Q: The target is the chi subunit of DNA polymerase III from an Acidobacteriota bacterium.

Target sequence: MSSCIFHDTGAERRDPCLFGIVESALSRRERVLIYADGEARAADIDRMLWVLKQESFLPHRVMREEDRDAEIPVAIVTVEINPAQAGILIADGHCGLDFAVRFRVIHEFVTRTSPGVHQACRERYRAYRSRQVAVEHLREG

Starting minibinder: SELEKKKARLLKKFLETLSAFRSSPDPVFNSPATIKFLEDPMKPKLPFIILQDKIEQAKKGKN

Predicted complex (target, then binder):
């Protein structure tokens, strides 16, 4: 049964929140898939996982559909593939819900940059609930 | 010597991480790709540490 957490952060705290989710998962030796909306954002996340915290070592790789080398615990993708065979999804971009519900734990972010973006987040929240996913809303990550 | 203290702290944290990964029952944490990522943990980080140190020194009131 899947569970979903909507992290309600401000824009400046989103990246630290994402980083903390990865760091926590790896401390438990759990694999993570990060779905990013576009290659520019995937590259930003890739760099951020290297540099945000000097004392952290989070093996990660940006993976494409043709990449068959899934032997690393954190994969960053821009298409709906799970090469790391991860049980934890970080939906930084809005992937399809049929893909997302395959994961044991789903991390979503509440984004308030515009009313339309915020409304899209609310619609995803309701969509998870309609699929009987346990959904939690965490304010400030 | 602050740079050397930072390097020592990073090395210690790296060795702790490597030990934890090698003890994991999940083979991905000891895969060739994971080990290659950890093979030289200072190489990708050291330029950023040096740059950050220079920026902080400039902020402490140097011209």
């Amino acid at each position: 049964m899947s569970s979903c957490i909507f992290h309600d952060t401000g824009a400046e705290r989103r990246d630290p929140c994402l980083f903390g989710i990865v760091e926590s998962a790896l401390s438990r030796r759990e694999r993570v898939l990060i779905y990013a909306d576009g290659e520019a954002r995937a590259a930003d996340i890739d760099r951020m996982l290297w540099v945000l915290k000097q004392e952290s070592f989070l093996p990660h790789r940006v993976m494409r559909e043709e990449d068959r080398d899934a032997e690393i615990p954190v994969a960053i993708v821009t298409v709906e593939i799970n090469p790391a065979q991860a049980g934890i999804l970080i939906a930084d971009g809005h992937c399809g819900l049929d893909f997302a519900v395959r994961f044991r734990v789903i991390h979503e972010f509440v984004t308030r940059t515009s009313p339309g973006v915020h409304q899209a987040c609310r619609e995803r929240y309701r969509a998870y609930r309609s699929r009987q996913v346990a959904v939690e809303h965490l304010r400030e990550g | 010597s602050e740079l050397e203290k930072k390097k020592a702290r990073l090395l210690k944290k790296f060795l702790e991480t490597l030990s934890a990964f090698r003890s994991s029952p999940d083979p991905v944490f000891n895969s060739p790709a994971t080990i290659k990522f950890l093979e030289d943990p200072m190489k990708p980080k050291l330029p950023f540490i040096i740059l950050q140190d220079k920026i902080e020194q400039a902020k402490k009131g140097k011209n």

A: Nothing here has been measured, and every structure and every effect on binding is a computed prediction.

Q: Does R9K/D26E undermine what the starting binder does well against the target?

A: Yes, it is predicted to undermine it severely. The binder's R9 forms a salt bridge with the target's E55, and its D26 forms one with the target's R31. The variant cannot be placed reliably on the target. Both mutations preserve charge, so side-chain length and shape may matter, though their effects cannot be separated. The starting design remains the parent sequence.

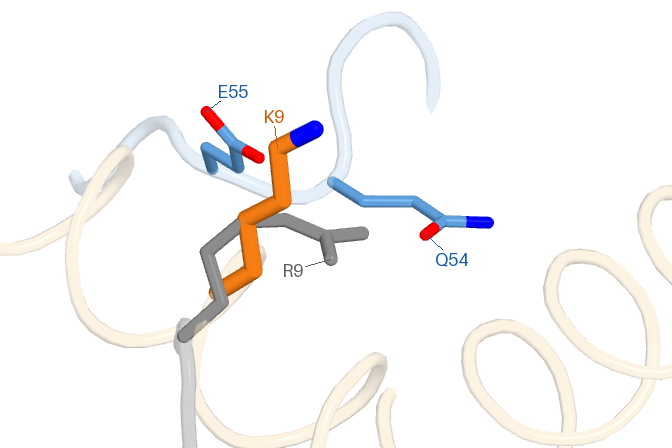
R9K near target Q54 and E55, with the variant laid onto the earlier design's pose, the old side chain gray, the new one orange and target residues blue. In every panel, a dashed line is a polar contact in that particular model; some don't hold up in repeat predictions, and the text doesn't count them.

Q: Would K13Q/L38S/P44L disrupt binding?

A: No, predicted binding looks undisturbed. Glutamine at 13 keeps contact with target E55 but leaves F57, serine at 38 gives up a faint touch on target F57 and P59, and leucine at 44 rests on target W50 as the proline does. Small gains elsewhere may offset the losses. The parent sequence stays.

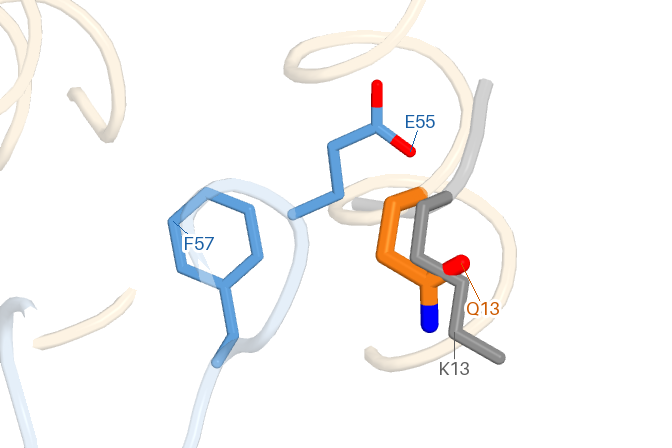
K13Q beside target E55 and F57.

Q: Does A33N reduce affinity?

A: No, computed affinity seems steady. The alanine, in the binder's second helix, only grazes target E71 and I72. Asparagine adds a hydrogen bond to the backbone of target A70, perhaps gaining little because it must give up bonds to water. It is not adopted.

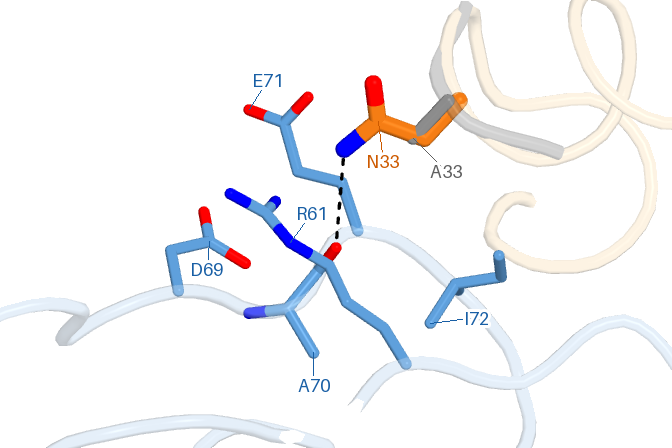
A33N among target R61, A70, E71 and I72.

Q: Would you keep the F48L variant or drop it?

A: Either way; modelled binding hardly shifts, so the parent sequence stands. The phenylalanine lies against target R47 and V51, while leucine reaches only V51. The contact with R47 appears dispensable.

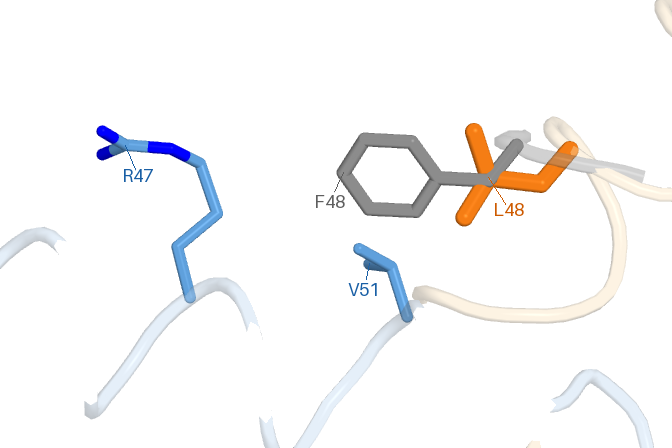
F48L next to target R47 and V51.

Q: Can the F21M variant out-bind the parent sequence?

A: No, it is predicted to fall short and is dropped. F21, in the binder's first helix, sits against target R29 and P59, whereas the methionine variant has no dependable pose. A flat, rigid ring probably suits the arginine and proline surfaces better than a flexible chain does.

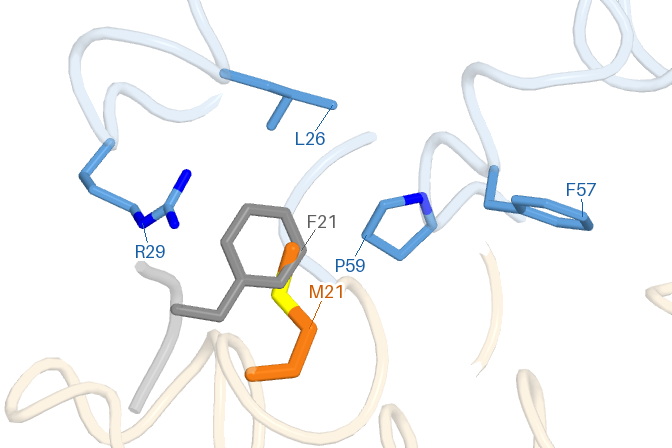
F21M with target L26, R29, F57 and P59.

Q: How does K13L/F21R/F37R change affinity?

A: It probably lowers it sharply, going by the predictions, and is discarded. In the parent sequence, K13 contacts target E55 and F57, F21 meets R29 and P59, and F37 nestles among W50, L58, P59 and H60. The variant's placement is uncertain. Putting charges on largely nonpolar surfaces is a plausible cause, but no single mutation can be blamed.

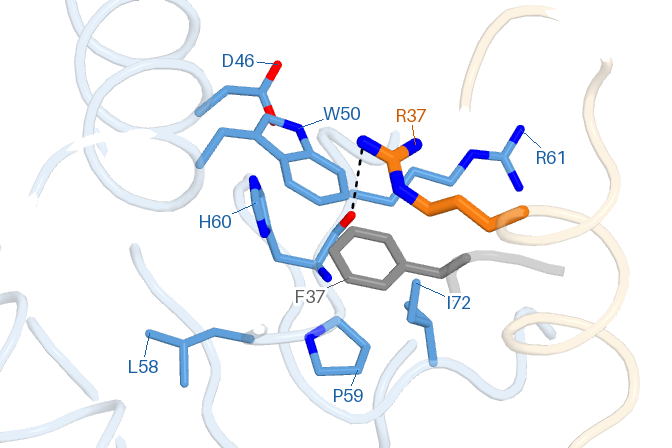
F37R among target W50, L58, P59 and H60.

Q: Does P41M undermine what the parent sequence does well?

A: No, it builds on it, with a large predicted gain. Proline at 41 touches only target F57, while methionine spans both W50 and F57. The binder's L38 and M42 also settle onto F57, and its F37 reaches target I72, although P44 leaves W50 and the hydrogen bonds from K45 to W50 and Q52 to Q54 disappear. The longer nonpolar chain likely fills space between the aromatic rings, and removing a proline may relax the second helix. This becomes the parent sequence.

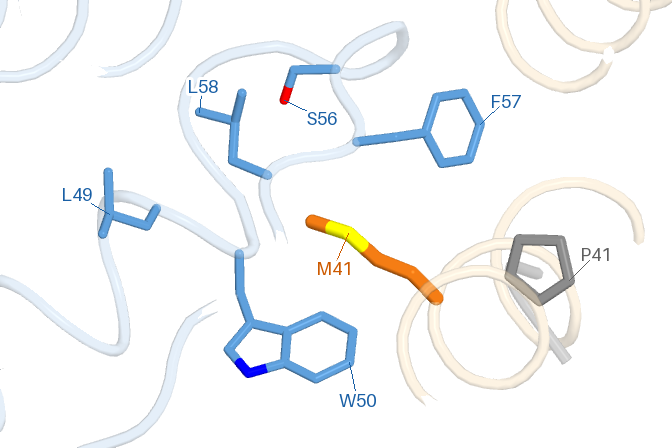
P41M beside target L49, W50, F57 and L58.

Q: Would V28F disrupt binding?

A: No, binding looks undisturbed in the prediction. The valine, in the binder's loop, contacts target R31, E71, I72 and P73. Phenylalanine trades P73 for A84 and Q85, while binder S24 leaves target R29. The wider reach brings no clear benefit, so the parent sequence is unchanged.

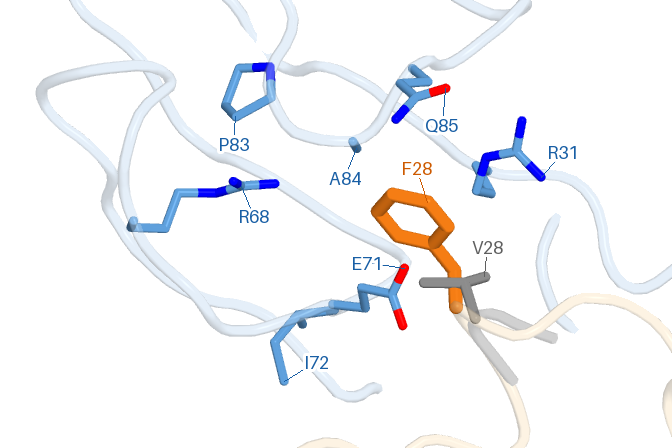
V28F with target R31, E71, I72, A84 and Q85.

Q: Does K13Q on its own reduce affinity?

A: No, predicted affinity seems steady, and the lysine stays. This time glutamine keeps target F57 and loses E55, the reverse of the earlier step. The positive charge here appears unnecessary.

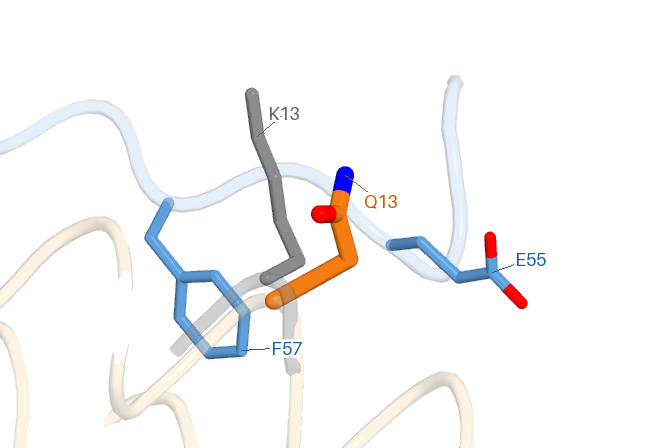
K13Q near target E55 and F57.

Q: Would you keep the M42K variant or drop it?

A: Drop it; modelled binding suffers. Methionine lies against target F57, which lysine hardly reaches. New hydrogen bonds from binder K45 to the target's K53 backbone and from binder Q52 to target Q54 do not compensate, suggesting that nonpolar cover over F57 is worth more.

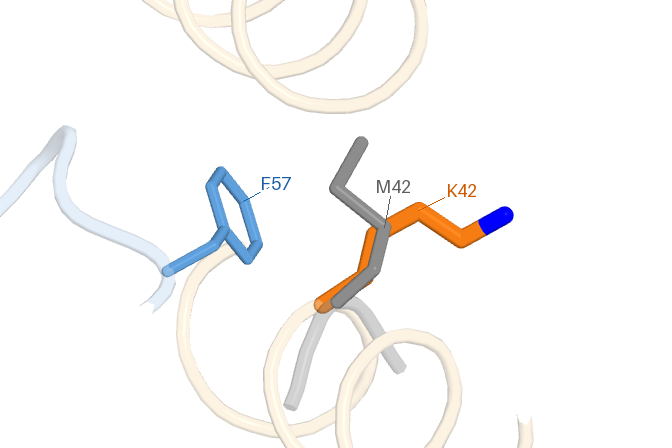
M42K beside target F57.

Q: Can the A33S/P44A variant out-bind the parent sequence?

A: Yes, it is predicted to, and it becomes the parent sequence. Serine at 33 firms up a marginal contact with target E71, and alanine at 44 brushes target W50, which the proline no longer steadily meets. Binder K45 gains hydrogen bonds to the target backbone at W50 and K53, and binder Q52 gains one to Q54. Replacing the proline may help the helix position K45, but neither mutation is tested alone.

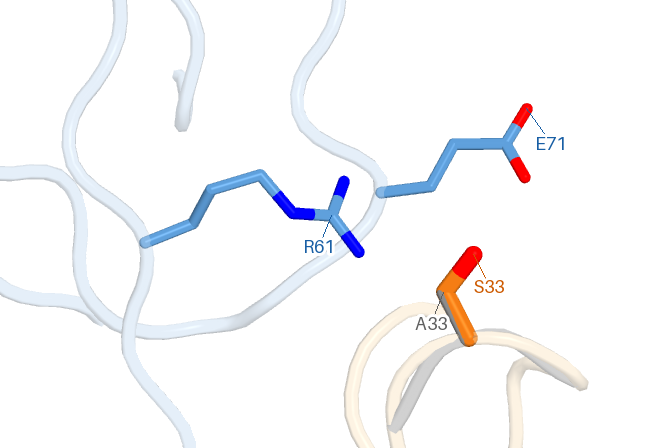
A33S near target R61 and E71.

Q: How does S23A change affinity?

A: It probably leaves computed affinity unchanged. Neither serine nor alanine at this first-helix position makes lasting contact with the target, so the serine stays.

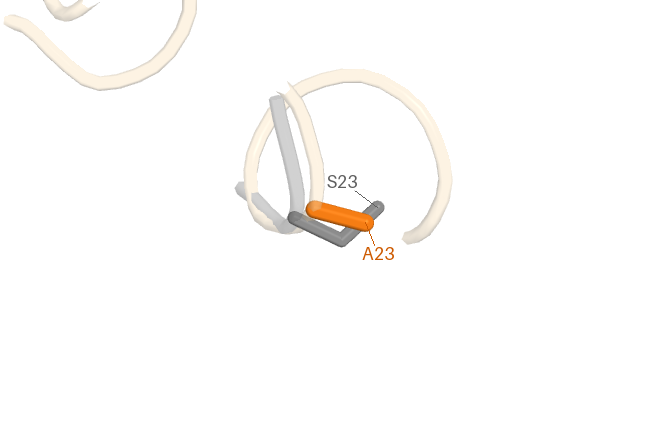
S23A, with no target residue close enough to be drawn.

Q: Does V28A undermine what the parent sequence does well?

A: No, it keeps pace in the predictions, though it is not carried forward. Alanine retains target R31 but loses E71, I72 and P73, and binder S31 loses its hydrogen bond to E71. Binder A44 and K45 now lean on target W50 as F37 leaves it. The contacts do not readily explain why these losses cost so little.

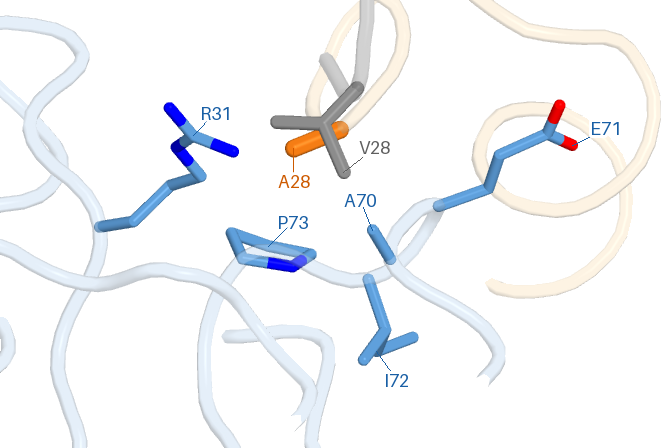
V28A with target R31, E71, I72 and P73.

Q: Would V28F/P47A/F48S disrupt binding?

A: No, it enhances predicted binding and becomes the parent sequence. F28 again trades target P73 for A84 and Q85, and binder D26 and F29 gain packing against target R31. Position 47 stays clear of the target, and serine at 48 skims target Q54 where phenylalanine by now has no stable contact. Since V28F alone makes little difference in an earlier parent, the gain may come from a more regular helix or from the combination.

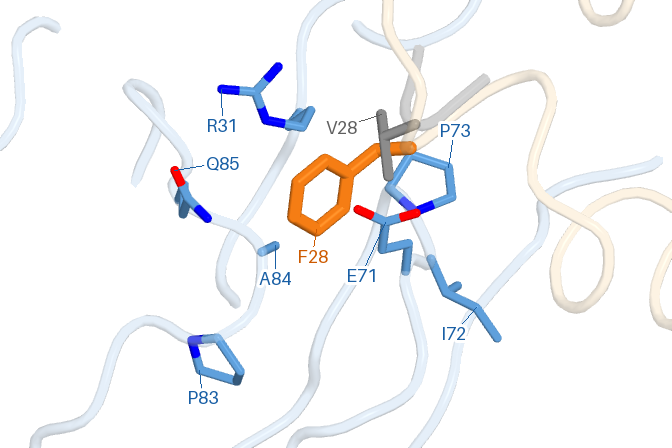
V28F among target R31, E71, I72, A84 and Q85.

Q: Does K45P reduce affinity?

A: Yes, predicted affinity falls steeply, so the lysine stays. It hydrogen-bonds to the target backbone at W50, K53, Q54 and S56, and to the S56 side chain. Proline merely rests against Q54. A lysine's amino group suits a cluster of backbone oxygens, whereas proline has no hydrogen to donate and may also bend the helix.

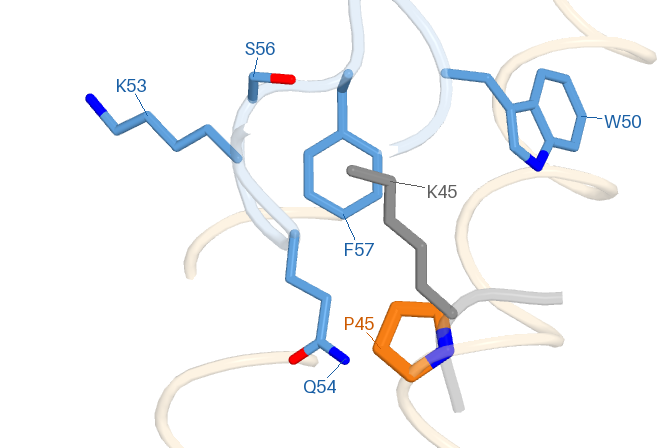
K45P with target W50, K53, Q54 and S56.

Q: Would you keep the L10T/F29Y/M41F variant or drop it?

A: Drop it; binding is predicted to suffer badly. In the parent sequence, L10 contacts target F57, F29 sits among L26, R29, E30, R31 and P73, and M41 spans W50 and F57. No trustworthy pose emerges for the variant. Lost nonpolar cover at 10, an added hydroxyl at 29 or crowding at 41 could each contribute.

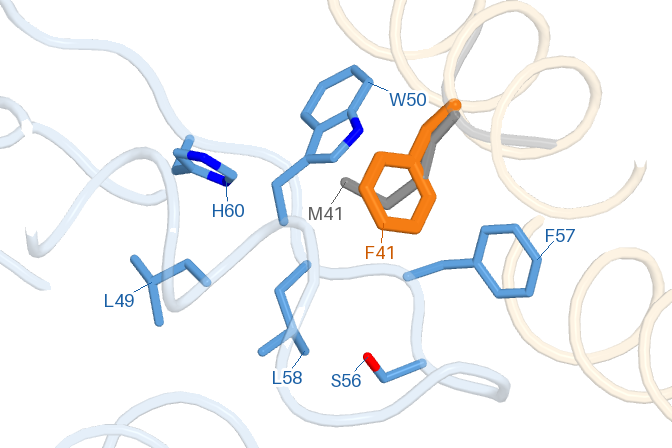
M41F near target W50, F57 and L58, with the variant laid onto the earlier design's pose.

Q: Can the L10H/S31N variant out-bind the parent sequence?

A: No, it falls short in the modelling and is set aside. Histidine at 10 leaves target F57 for Q54 and E55, hydrogen-bonding to the Q54 backbone. Asparagine at 31 keeps the serine's bond to the target's E71 backbone but loses its packing there. Uncovering F57 may outweigh the new bond, though either mutation could be responsible.

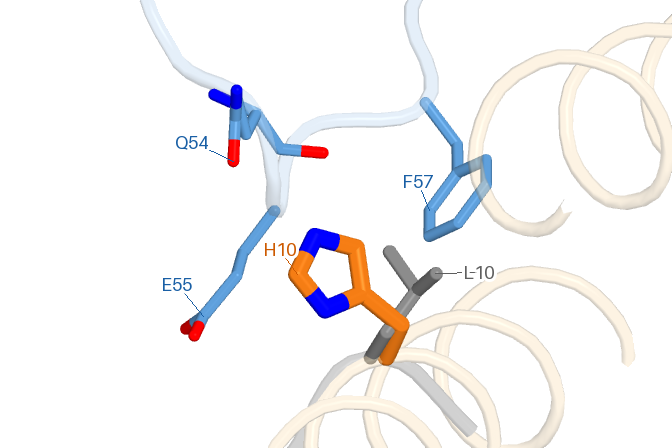
L10H beside target Q54, E55 and F57.

Q: How does K13E/F21I/P27K change affinity?

A: It probably lowers it, according to the predictions, so the parent sequence holds. Glutamate at 13 still contacts target F57, and lysine at 27 gains a salt bridge with target E71. However, F21 covers target L26, R29 and P59, while isoleucine only grazes P59. Losing that ring is a likely contributor, consistent with F21M, but it is not isolated here.

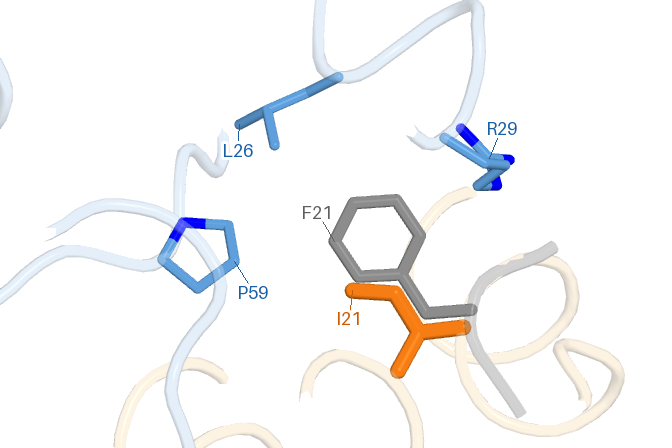
F21I with target L26, R29 and P59.

Q: Does D26N/S33D/M41I undermine what the parent sequence does well?

A: Yes, it weakens predicted binding and is not kept. Neutral asparagine at 26 loses the salt bridge with target R31. Aspartate at 33 adds contact with target A70 and a hydrogen bond to the E71 backbone, and isoleucine at 41 still meets target W50 and F57. The missing salt bridge is the most visible loss, though an acid near E71 or a branched residue in the helix may also cost something.

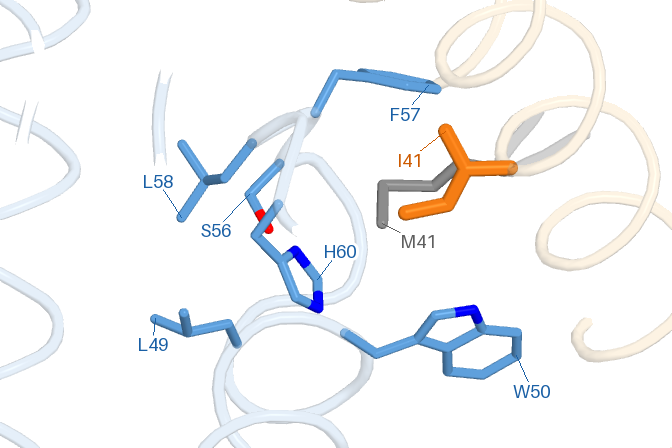
M41I beside target L49, W50, F57 and L58.

Q: Which design is best overall?

A: The one carrying V28F/A33S/P41M/P44A/P47A/F48S. It has a confidently modelled interface and is predicted to bind far better than the starting design.

Final sequence: SELEKKKARLLKKFLETLSAFRSSPDPFFNSPSTIKFLEDMMKAKLASIILQDKIEQAKKGKN

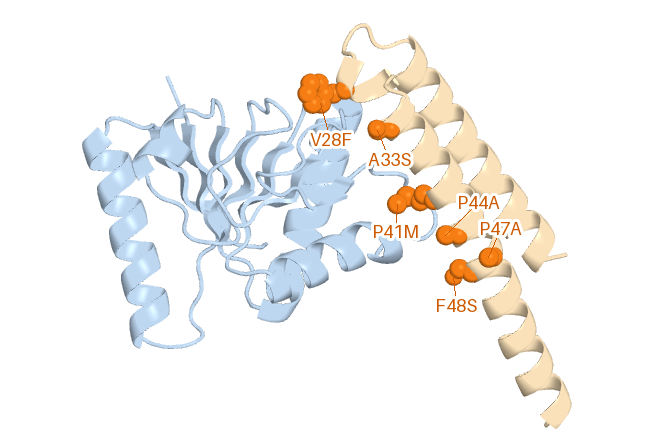
The final complex, with the target pale blue, the binder pale orange and side chains that differ from the start as orange spheres.

Q: What does this target want from a binder?

A: The predictions favor nonpolar cover over the target's W50, F57 and P59. Binder L10, F14, L38, M41 and M42 surround F57, with methionine at 41 also reaching W50, while aromatic F21 and F37 both meet P59 and F29 sits beside L26 and P73. Evidence from single mutations is clearest for F21, M41, M42 and K45, the lysine that bonds to the target backbone between W50 and S56.

They also favor keeping the salt bridges from binder R9 to target E55 and binder D26 to target R31, although those positions change only in combinations. Binder positions 13, 23, 28, 33 and 48 tolerate the single substitutions tried. The changes to avoid are proline at 41 or 45, loss of the ring at 21, and charged or polar replacements for the nonpolar side chains around the target's F57 and P59.